Designing a minibinder against a Vibrio AAA family ATPase

The target, an AAA family ATPase from the Vibrio harveyi group, possibly a single domain of it: MINELQKLIEQNAITAIIGEPCTGKSWLLSHYSDKGVMIDNRYKAMESGSGEITLDQFLEAVNSEQKFVCLDESQLYKHHHIIELAKLILPQDKKLLIVSQFEESLPLKELIQACSEQNNAPISLLRLNSWSSESASPKSFEISSISLSF

The starting binder, 80 residues long: MSMQEYFRRRYRRFMEIYEEVVEHPEDDRLFEMFFDFYLGLRYLHNAQIDKFEEEEREIAKARYIEVEEALDRVKRLRAQ

The target's site combines loops, including Glu20 to Cys22, Glu73, Gln101 and Phe102, with helical residues such as Lys25, Arg42, Tyr43, Met46, Gln75, Glu104 and Ser105. The binder lays its second helix across this surface, flanked by its first and third. Both chains begin with an Arg42 and a Tyr43, so watch which is meant. However plausible they look, all structures and binding effects here come from computation, not measurement. Each trial makes one edit to the binder and is compared with the working design, the best so far.

Trial 1. Changing methionine 33 to tyrosine, in the second helix, is predicted to leave the stability of the complex about the same. The methionine rests against target Cys22, and the ring reaches Pro21 as well. The wider contact brings no evident benefit, so Met33 stays.

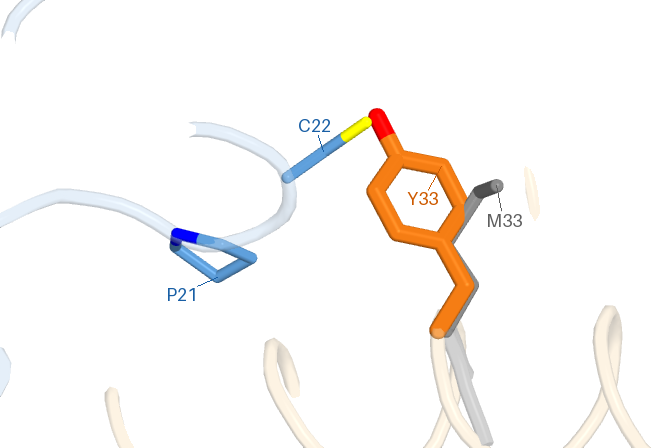
Methionine 33 to tyrosine beside target Pro21 and Cys22, with the old side chain gray, the new one orange and target residues blue. Here and below, any dashes link polar atoms that lie close in one sampled model; the text goes by what most predictions agree on, which may be fewer bonds.

Trial 2. With arginine 42 to asparagine, also in the second helix, predicted stability hardly moves. The arginine lies against target Gly49 and hydrogen-bonds to its backbone. The shorter asparagine makes no lasting contact, and binder Leu71 also loses touch with target Met46. These contacts seem dispensable, but the edit gains nothing and is dropped.

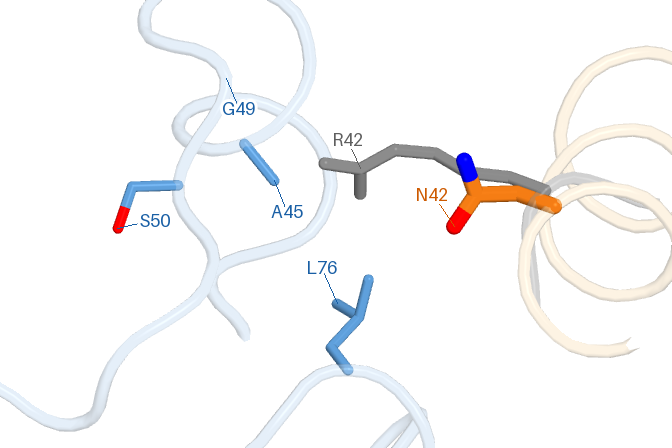
Arginine 42 to asparagine, with target Ala45, Gly49, Ser50 and Leu76.

Trial 3. Arginine 13 to glutamate, in the first helix, is predicted neither to stabilize nor to destabilize the complex appreciably. A salt bridge to target Glu20 gives way to a pair of neighboring negative charges. That sounds costly, but flexible charged side chains can be screened by water, which may explain the tolerance. The working design keeps Arg13.

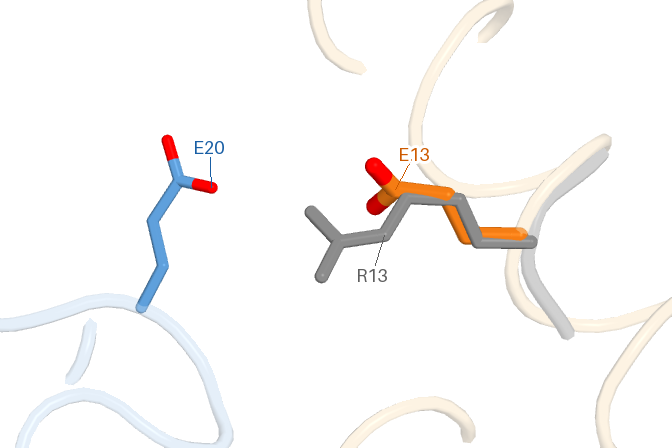
Arginine 13 to glutamate near target Glu20.

Trial 4. Aspartate 36 to glutamate, in the second helix, is predicted to stabilize the complex. Both residues touch target Pro21, make a backbone hydrogen bond with Gln101 and sit near the negative Glu73. What changes is the salt bridge: aspartate pairs with target Arg42, whereas glutamate pairs with Lys25. The extra methylene probably lets the carboxylate reach a more favorable position. Glu36 enters the working design.

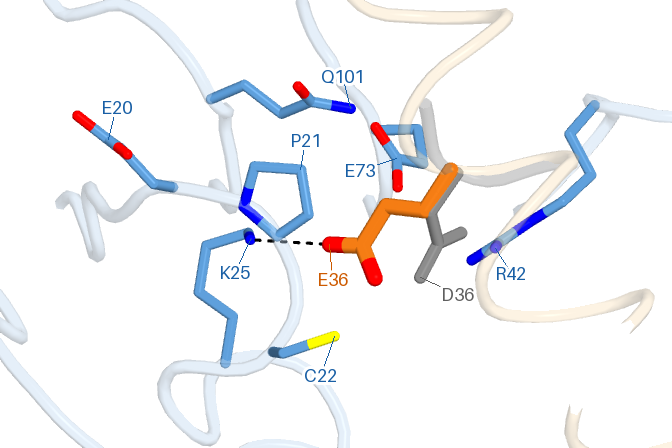
Aspartate 36 to glutamate among target Glu20, Pro21, Cys22, Lys25, Arg42, Glu73 and Gln101.

Trial 5. In the first helix, tyrosine 6 to lysine is predicted to stabilize the complex. The tyrosine only grazes target Glu20, and the lysine only grazes Glu104. A positive charge may suit these acidic surroundings, but such faint contacts do not really explain the gain. Lys6 is carried forward alongside Glu36.

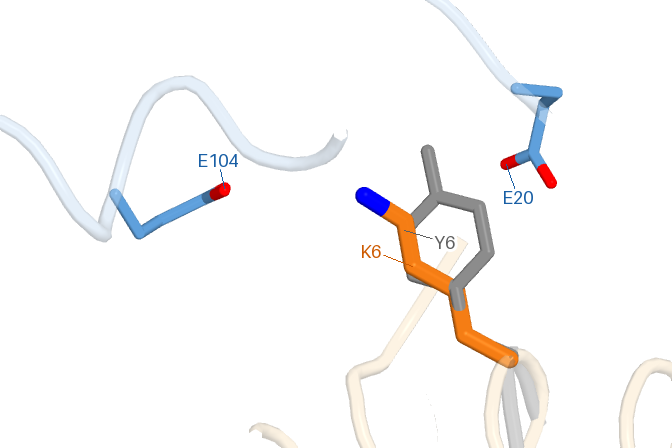
Tyrosine 6 to lysine, with target Glu20 and Glu104.

Trial 6. Arginine 10 to tyrosine, a turn further along that helix, makes little difference to predicted stability. In the working design the arginine forms a salt bridge with target Glu20, hydrogen-bonds to Gln101 and lies against Pro21 and Phe102. Tyrosine retains the packing and a hydrogen bond to Gln101, and meets Glu20 without charge pairing. The salt bridge thus looks replaceable, though Arg10 remains.

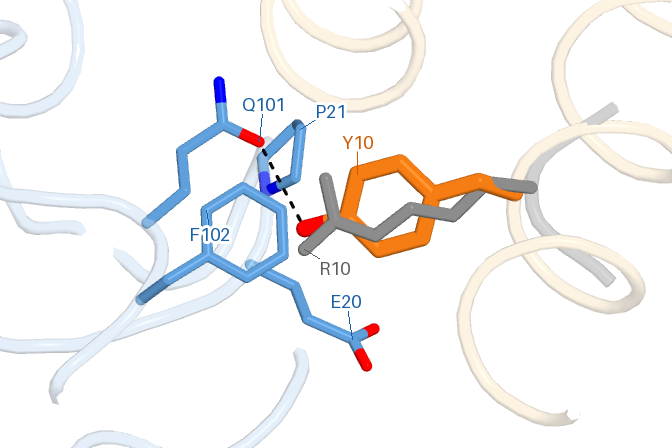
Arginine 10 to tyrosine amid target Glu20, Pro21, Gln101 and Phe102.

Trial 7. For leucine 44 to glutamate, in the second helix, the prediction is an essentially unchanged complex in terms of stability. Both side chains lean on target Phe102, the glutamate presumably through its methylene groups. Binder Gln48 gains a hydrogen bond to target Glu104, while binder Met3 loses contact with that residue and binder Arg10 loses its bridge to Glu20. These shifts may offset one another, and Leu44 stays.

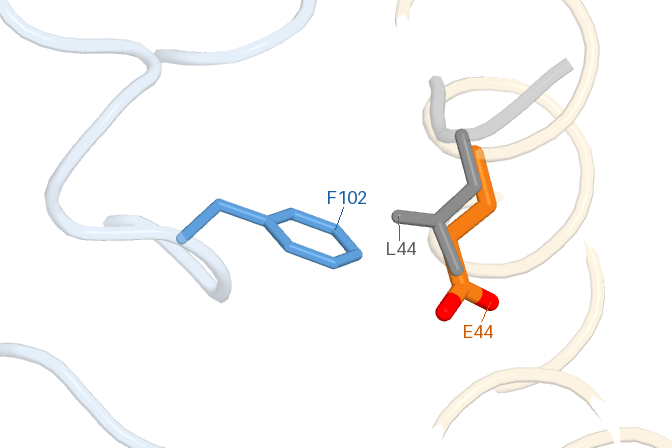
Leucine 44 to glutamate against target Phe102.

Trial 8. Glutamate 26 to aspartate, in a binder loop, is predicted to be neutral. Neither residue holds a contact with the target. Shortening a side chain away from the interface while keeping its charge gives the target little to respond to, and the edit is set aside.

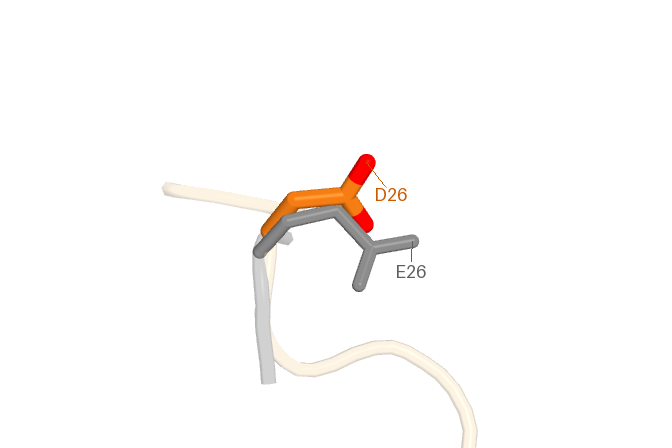
Glutamate 26 to aspartate, with no target residue near enough to draw.

Trial 9. Leucine 39 to tyrosine, in the middle of the second helix, leaves predicted stability much as it was. Leucine sits against target Arg42 and Glu73. Tyrosine contacts target Arg42 and Ala45 and hydrogen-bonds to the backbone of target Arg42 and Met46. Binder Glu32 also gains a salt bridge to that arginine, and binder Lys75 a hydrogen bond to the Met46 backbone. Polar groups must shed water to form such bonds, which may be why they yield no net gain. Leu39 is retained.

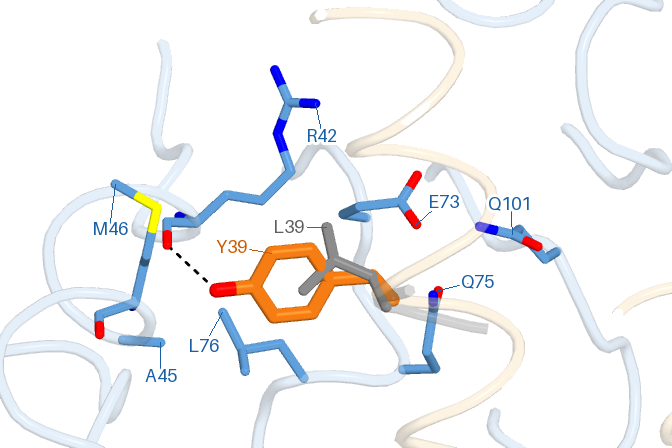
Leucine 39 to tyrosine, with target Arg42, Ala45, Met46, Glu73, Gln75, Leu76 and Gln101.

Trial 10. Phenylalanine 31 to tyrosine, early in the second helix, has no clear effect on predicted stability. The phenylalanine only brushes target Tyr43 and Met46, whereas the new ring settles against target Tyr43. Meanwhile binder Arg42 moves its hydrogen bond from the backbone of target Gly49 to that of Ala45, against which it now rests. This looks like an even exchange, and Phe31 stays.

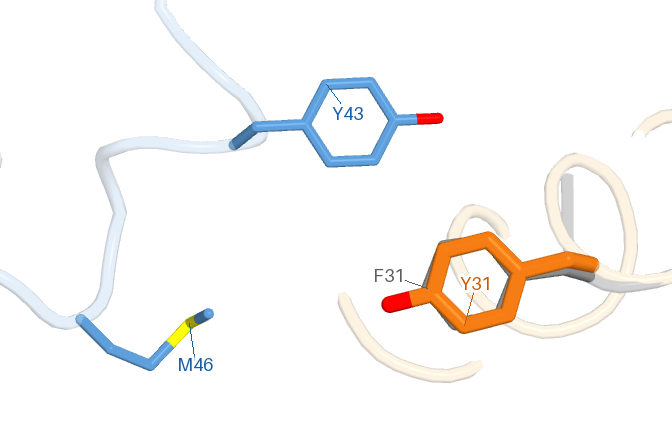
Phenylalanine 31 to tyrosine beside target Tyr43 and Met46.

Trial 11. Tyrosine 43 to alanine, in the second helix, is predicted to destabilize the complex. The tyrosine fits against target Gln75, Phe102 and Ser105 and hydrogen-bonds to the Ser105 backbone. Alanine still touches Gln75 and Phe102 but cannot reach Ser105. Binder Arg10 also loses contact with Phe102, and new hydrogen bonds from binder Arg10 and Arg42 to the backbone of target Gln101 and Ala45 do not compensate. A methyl group probably leaves too much space unfilled, so the tyrosine is kept.

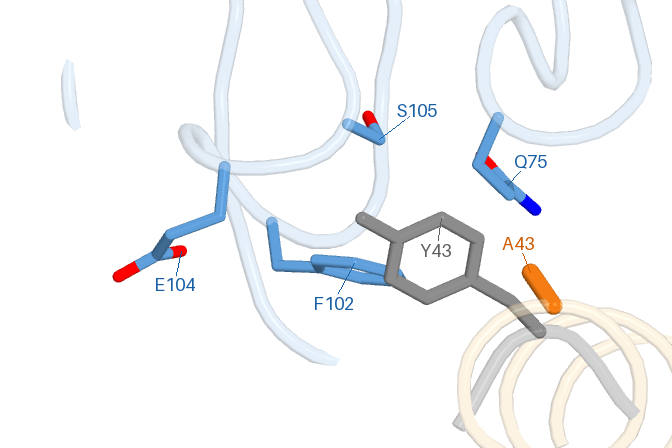
Tyrosine 43 to alanine, with target Gln75, Phe102, Glu104 and Ser105.

Trial 12. Glutamate 36 to phenylalanine is predicted to destabilize the complex severely. The ring keeps the contact with target Pro21 and the backbone hydrogen bond with Gln101, but the salt bridge to Lys25 is gone, and a nonpolar group now presses against the charged target Arg42 and Glu73. Binder Leu39 loses its contact with that arginine. Gains elsewhere, including a salt bridge from binder Lys6 to target Glu104, do not rescue the design. Taken with trial 4, this suggests a polar pocket that rewards a well-placed carboxylate. Glu36 stays.

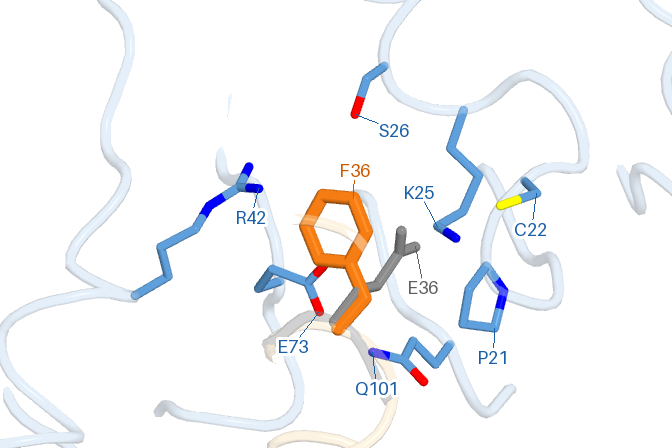
Glutamate 36 to phenylalanine among target Pro21, Cys22, Lys25, Ser26, Arg42, Glu73 and Gln101.

Trial 13. After arginine 10 to phenylalanine, the complex is predicted to be about as stable as before. The ring lies against target Glu20, Pro21 and Phe102 with neither the salt bridge nor the hydrogen bond to Gln101, and binder Met3 slips off Glu104. Since arginine, tyrosine and phenylalanine fare alike, their shared cover of Pro21 and Phe102 may matter more than polar bonds. The working design is unchanged.

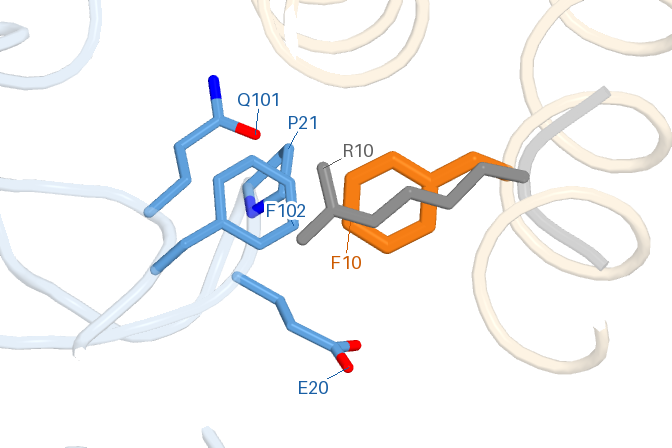
Arginine 10 to phenylalanine amid target Glu20, Pro21, Gln101 and Phe102.

Trial 14. Tyrosine 43 to serine is predicted to destabilize the complex. Like alanine, serine touches target Gln75 and Phe102 but loses both the packing and the hydrogen bond at Ser105. A hydroxyl on a short side chain is apparently no substitute for the ring's bulk and reach. Binder Tyr43 remains.

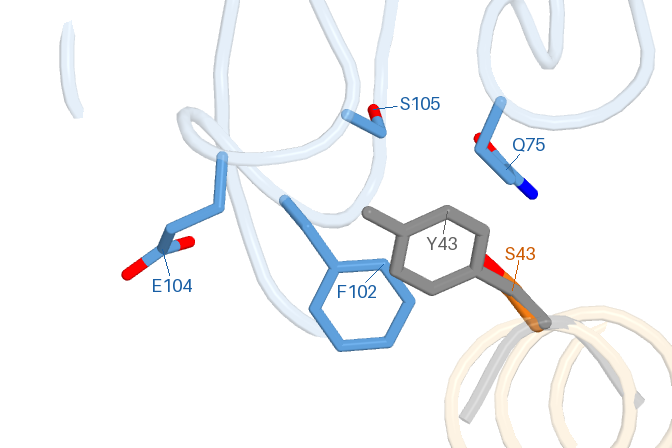
Tyrosine 43 to serine, with target Gln75, Phe102, Glu104 and Ser105.

Trial 15. Prediction has glycine 40 to serine, in the second helix, destabilizing the complex. Glycine makes only glancing contact with target Gln101 and Phe102. Serine rests against Phe102 and hydrogen-bonds to Gln101, while binder Arg10 loses its own bond to Gln101 and gains packing against Glu20. The likely trouble is crowding where the helix runs close to the target loop. Gly40 is kept.

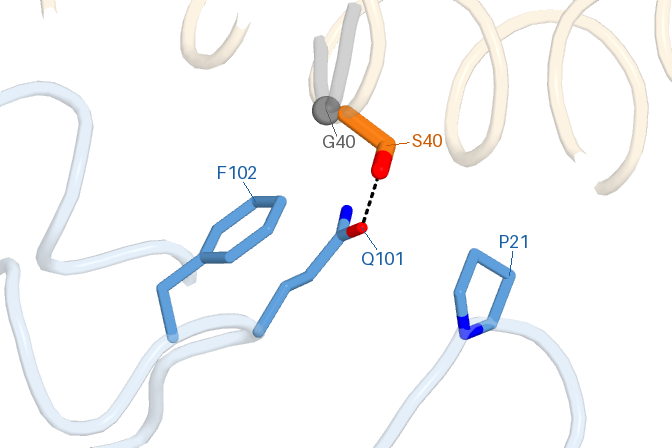
Glycine 40 to serine near target Pro21, Gln101 and Phe102.

Trial 16. Glycine 40 to leucine is predicted to destabilize the complex greatly. The binder can no longer be placed reliably on the target, so the leucine's contacts cannot be read. The progression from glycine through serine to leucine suggests that there is hardly room for a side chain beside target Gln101 and Phe102. The edit is rejected.

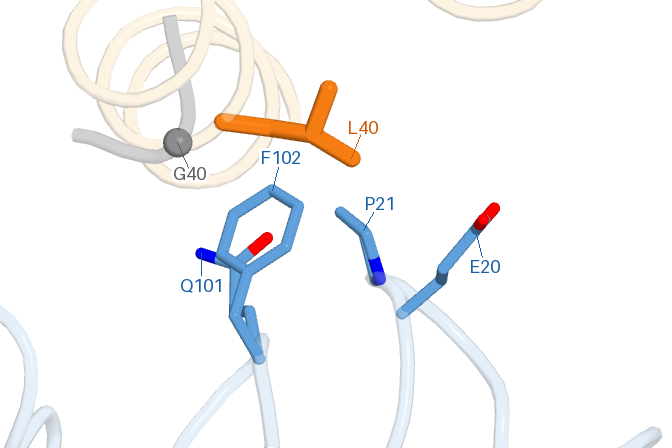
Glycine 40 to leucine, with target Glu20, Pro21, Gln101 and Phe102.

Trial 17. Leucine 44 to lysine is predicted to have little effect on stability. Lysine preserves the contact with target Phe102 and, as in trial 7, binder Gln48 gains a hydrogen bond to target Glu104 while binder Met3 loses touch with it. Tolerance of either charge suggests a partly exposed position where a stretch of hydrocarbon suffices. Leu44 stays.

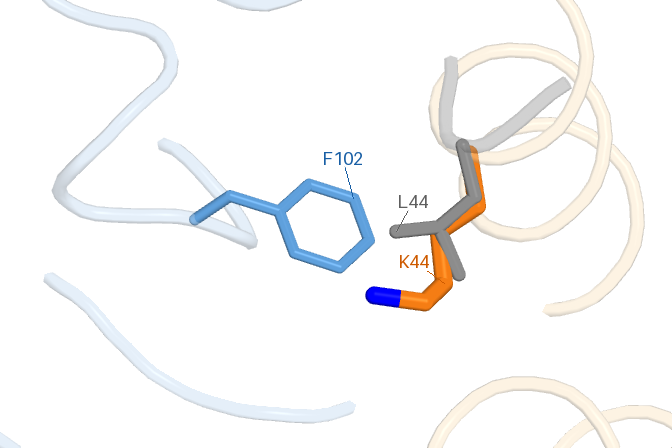
Leucine 44 to lysine against target Phe102.

Trial 18. Phenylalanine 37 to tyrosine, in the second helix, leaves the predicted stability about level. Either ring lies against target Pro21, a common pairing of aromatic and proline rings. The added hydroxyl finds no partner on the target, and Phe37 is retained.

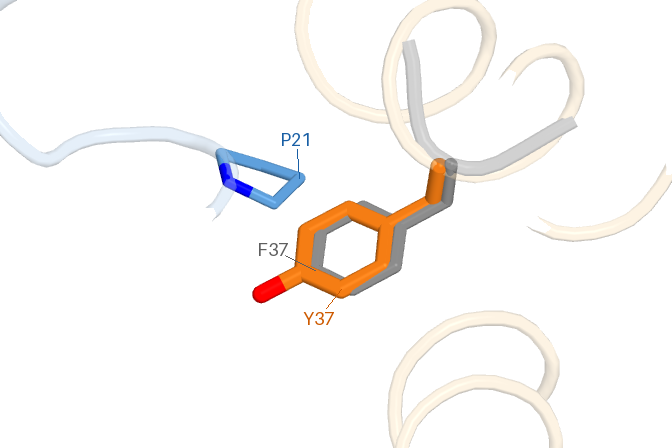
Phenylalanine 37 to tyrosine against target Pro21.

Trial 19. Phenylalanine 35 to leucine, in the second helix, is predicted to stabilize the complex. Both residues contact target Arg42, Tyr43 and Met46, so the visible differences lie with the neighbors. Binder Phe31 now rests against Met46, binder Glu32 meets target Tyr43, and binder Lys75 hydrogen-bonds to the Met46 backbone. The smaller side chain may let the surrounding surface settle more snugly on this target helix. Leu35 joins the working design.

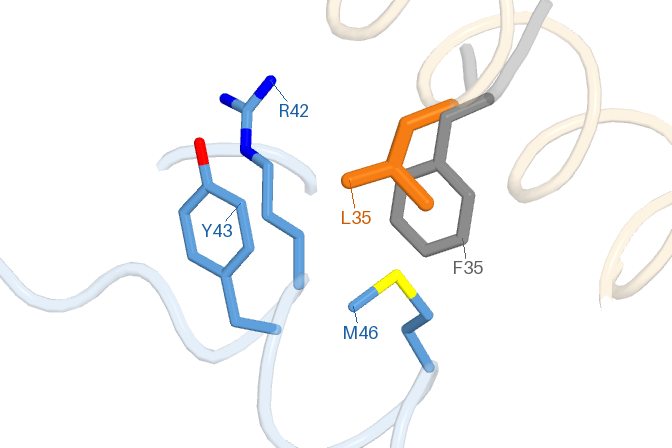
Phenylalanine 35 to leucine, with target Arg42, Tyr43 and Met46.

The best design carries aspartate 36 to glutamate, tyrosine 6 to lysine and phenylalanine 35 to leucine. It is predicted to form a far more stable complex than the starting binder, and its interface is modelled with confidence.

Its sequence: MSMQEKFRRRYRRFMEIYEEVVEHPEDDRLFEMFLEFYLGLRYLHNAQIDKFEEEEREIAKARYIEVEEALDRVKRLRAQ

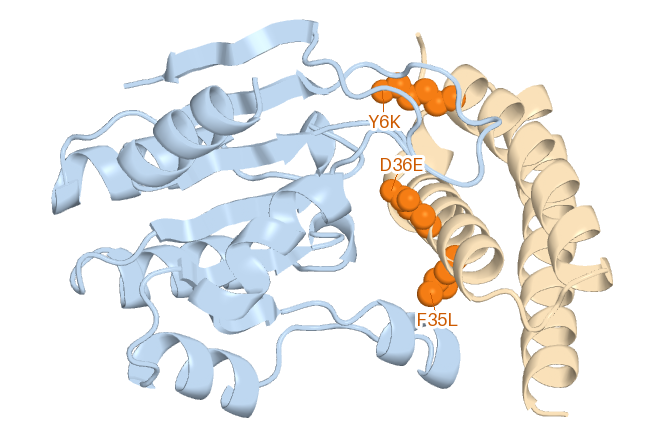
The whole final complex, with the target pale blue, the binder pale orange and the side chains that differ from the start as orange spheres.

What does this target want from a binder? The predictions place the decisive positions on the second helix. They favor glutamate at binder position 36, reaching target Lys25; glycine at 40, leaving room for target Gln101 and Phe102; and tyrosine at 43, spanning target Gln75, Phe102 and Ser105. At 35 they prefer leucine to phenylalanine against target Arg42, Tyr43 and Met46. On the first helix they favor lysine over tyrosine at 6, for reasons that remain unclear.

The surrounding binder positions appear more forgiving. Position 10 accepts arginine or an aromatic ring over target Pro21 and Phe102, position 44 accepts leucine or a long side chain of either charge, and 31, 33, 37 and 39 all accommodate tyrosine without gain. The arginines at 13 and 42 seem replaceable. The predictions argue against a bulky nonpolar ring at 36, a small residue at 43 and even a modest side chain at 40, and they give no reason to count on an added hydrogen bond alone to improve the complex.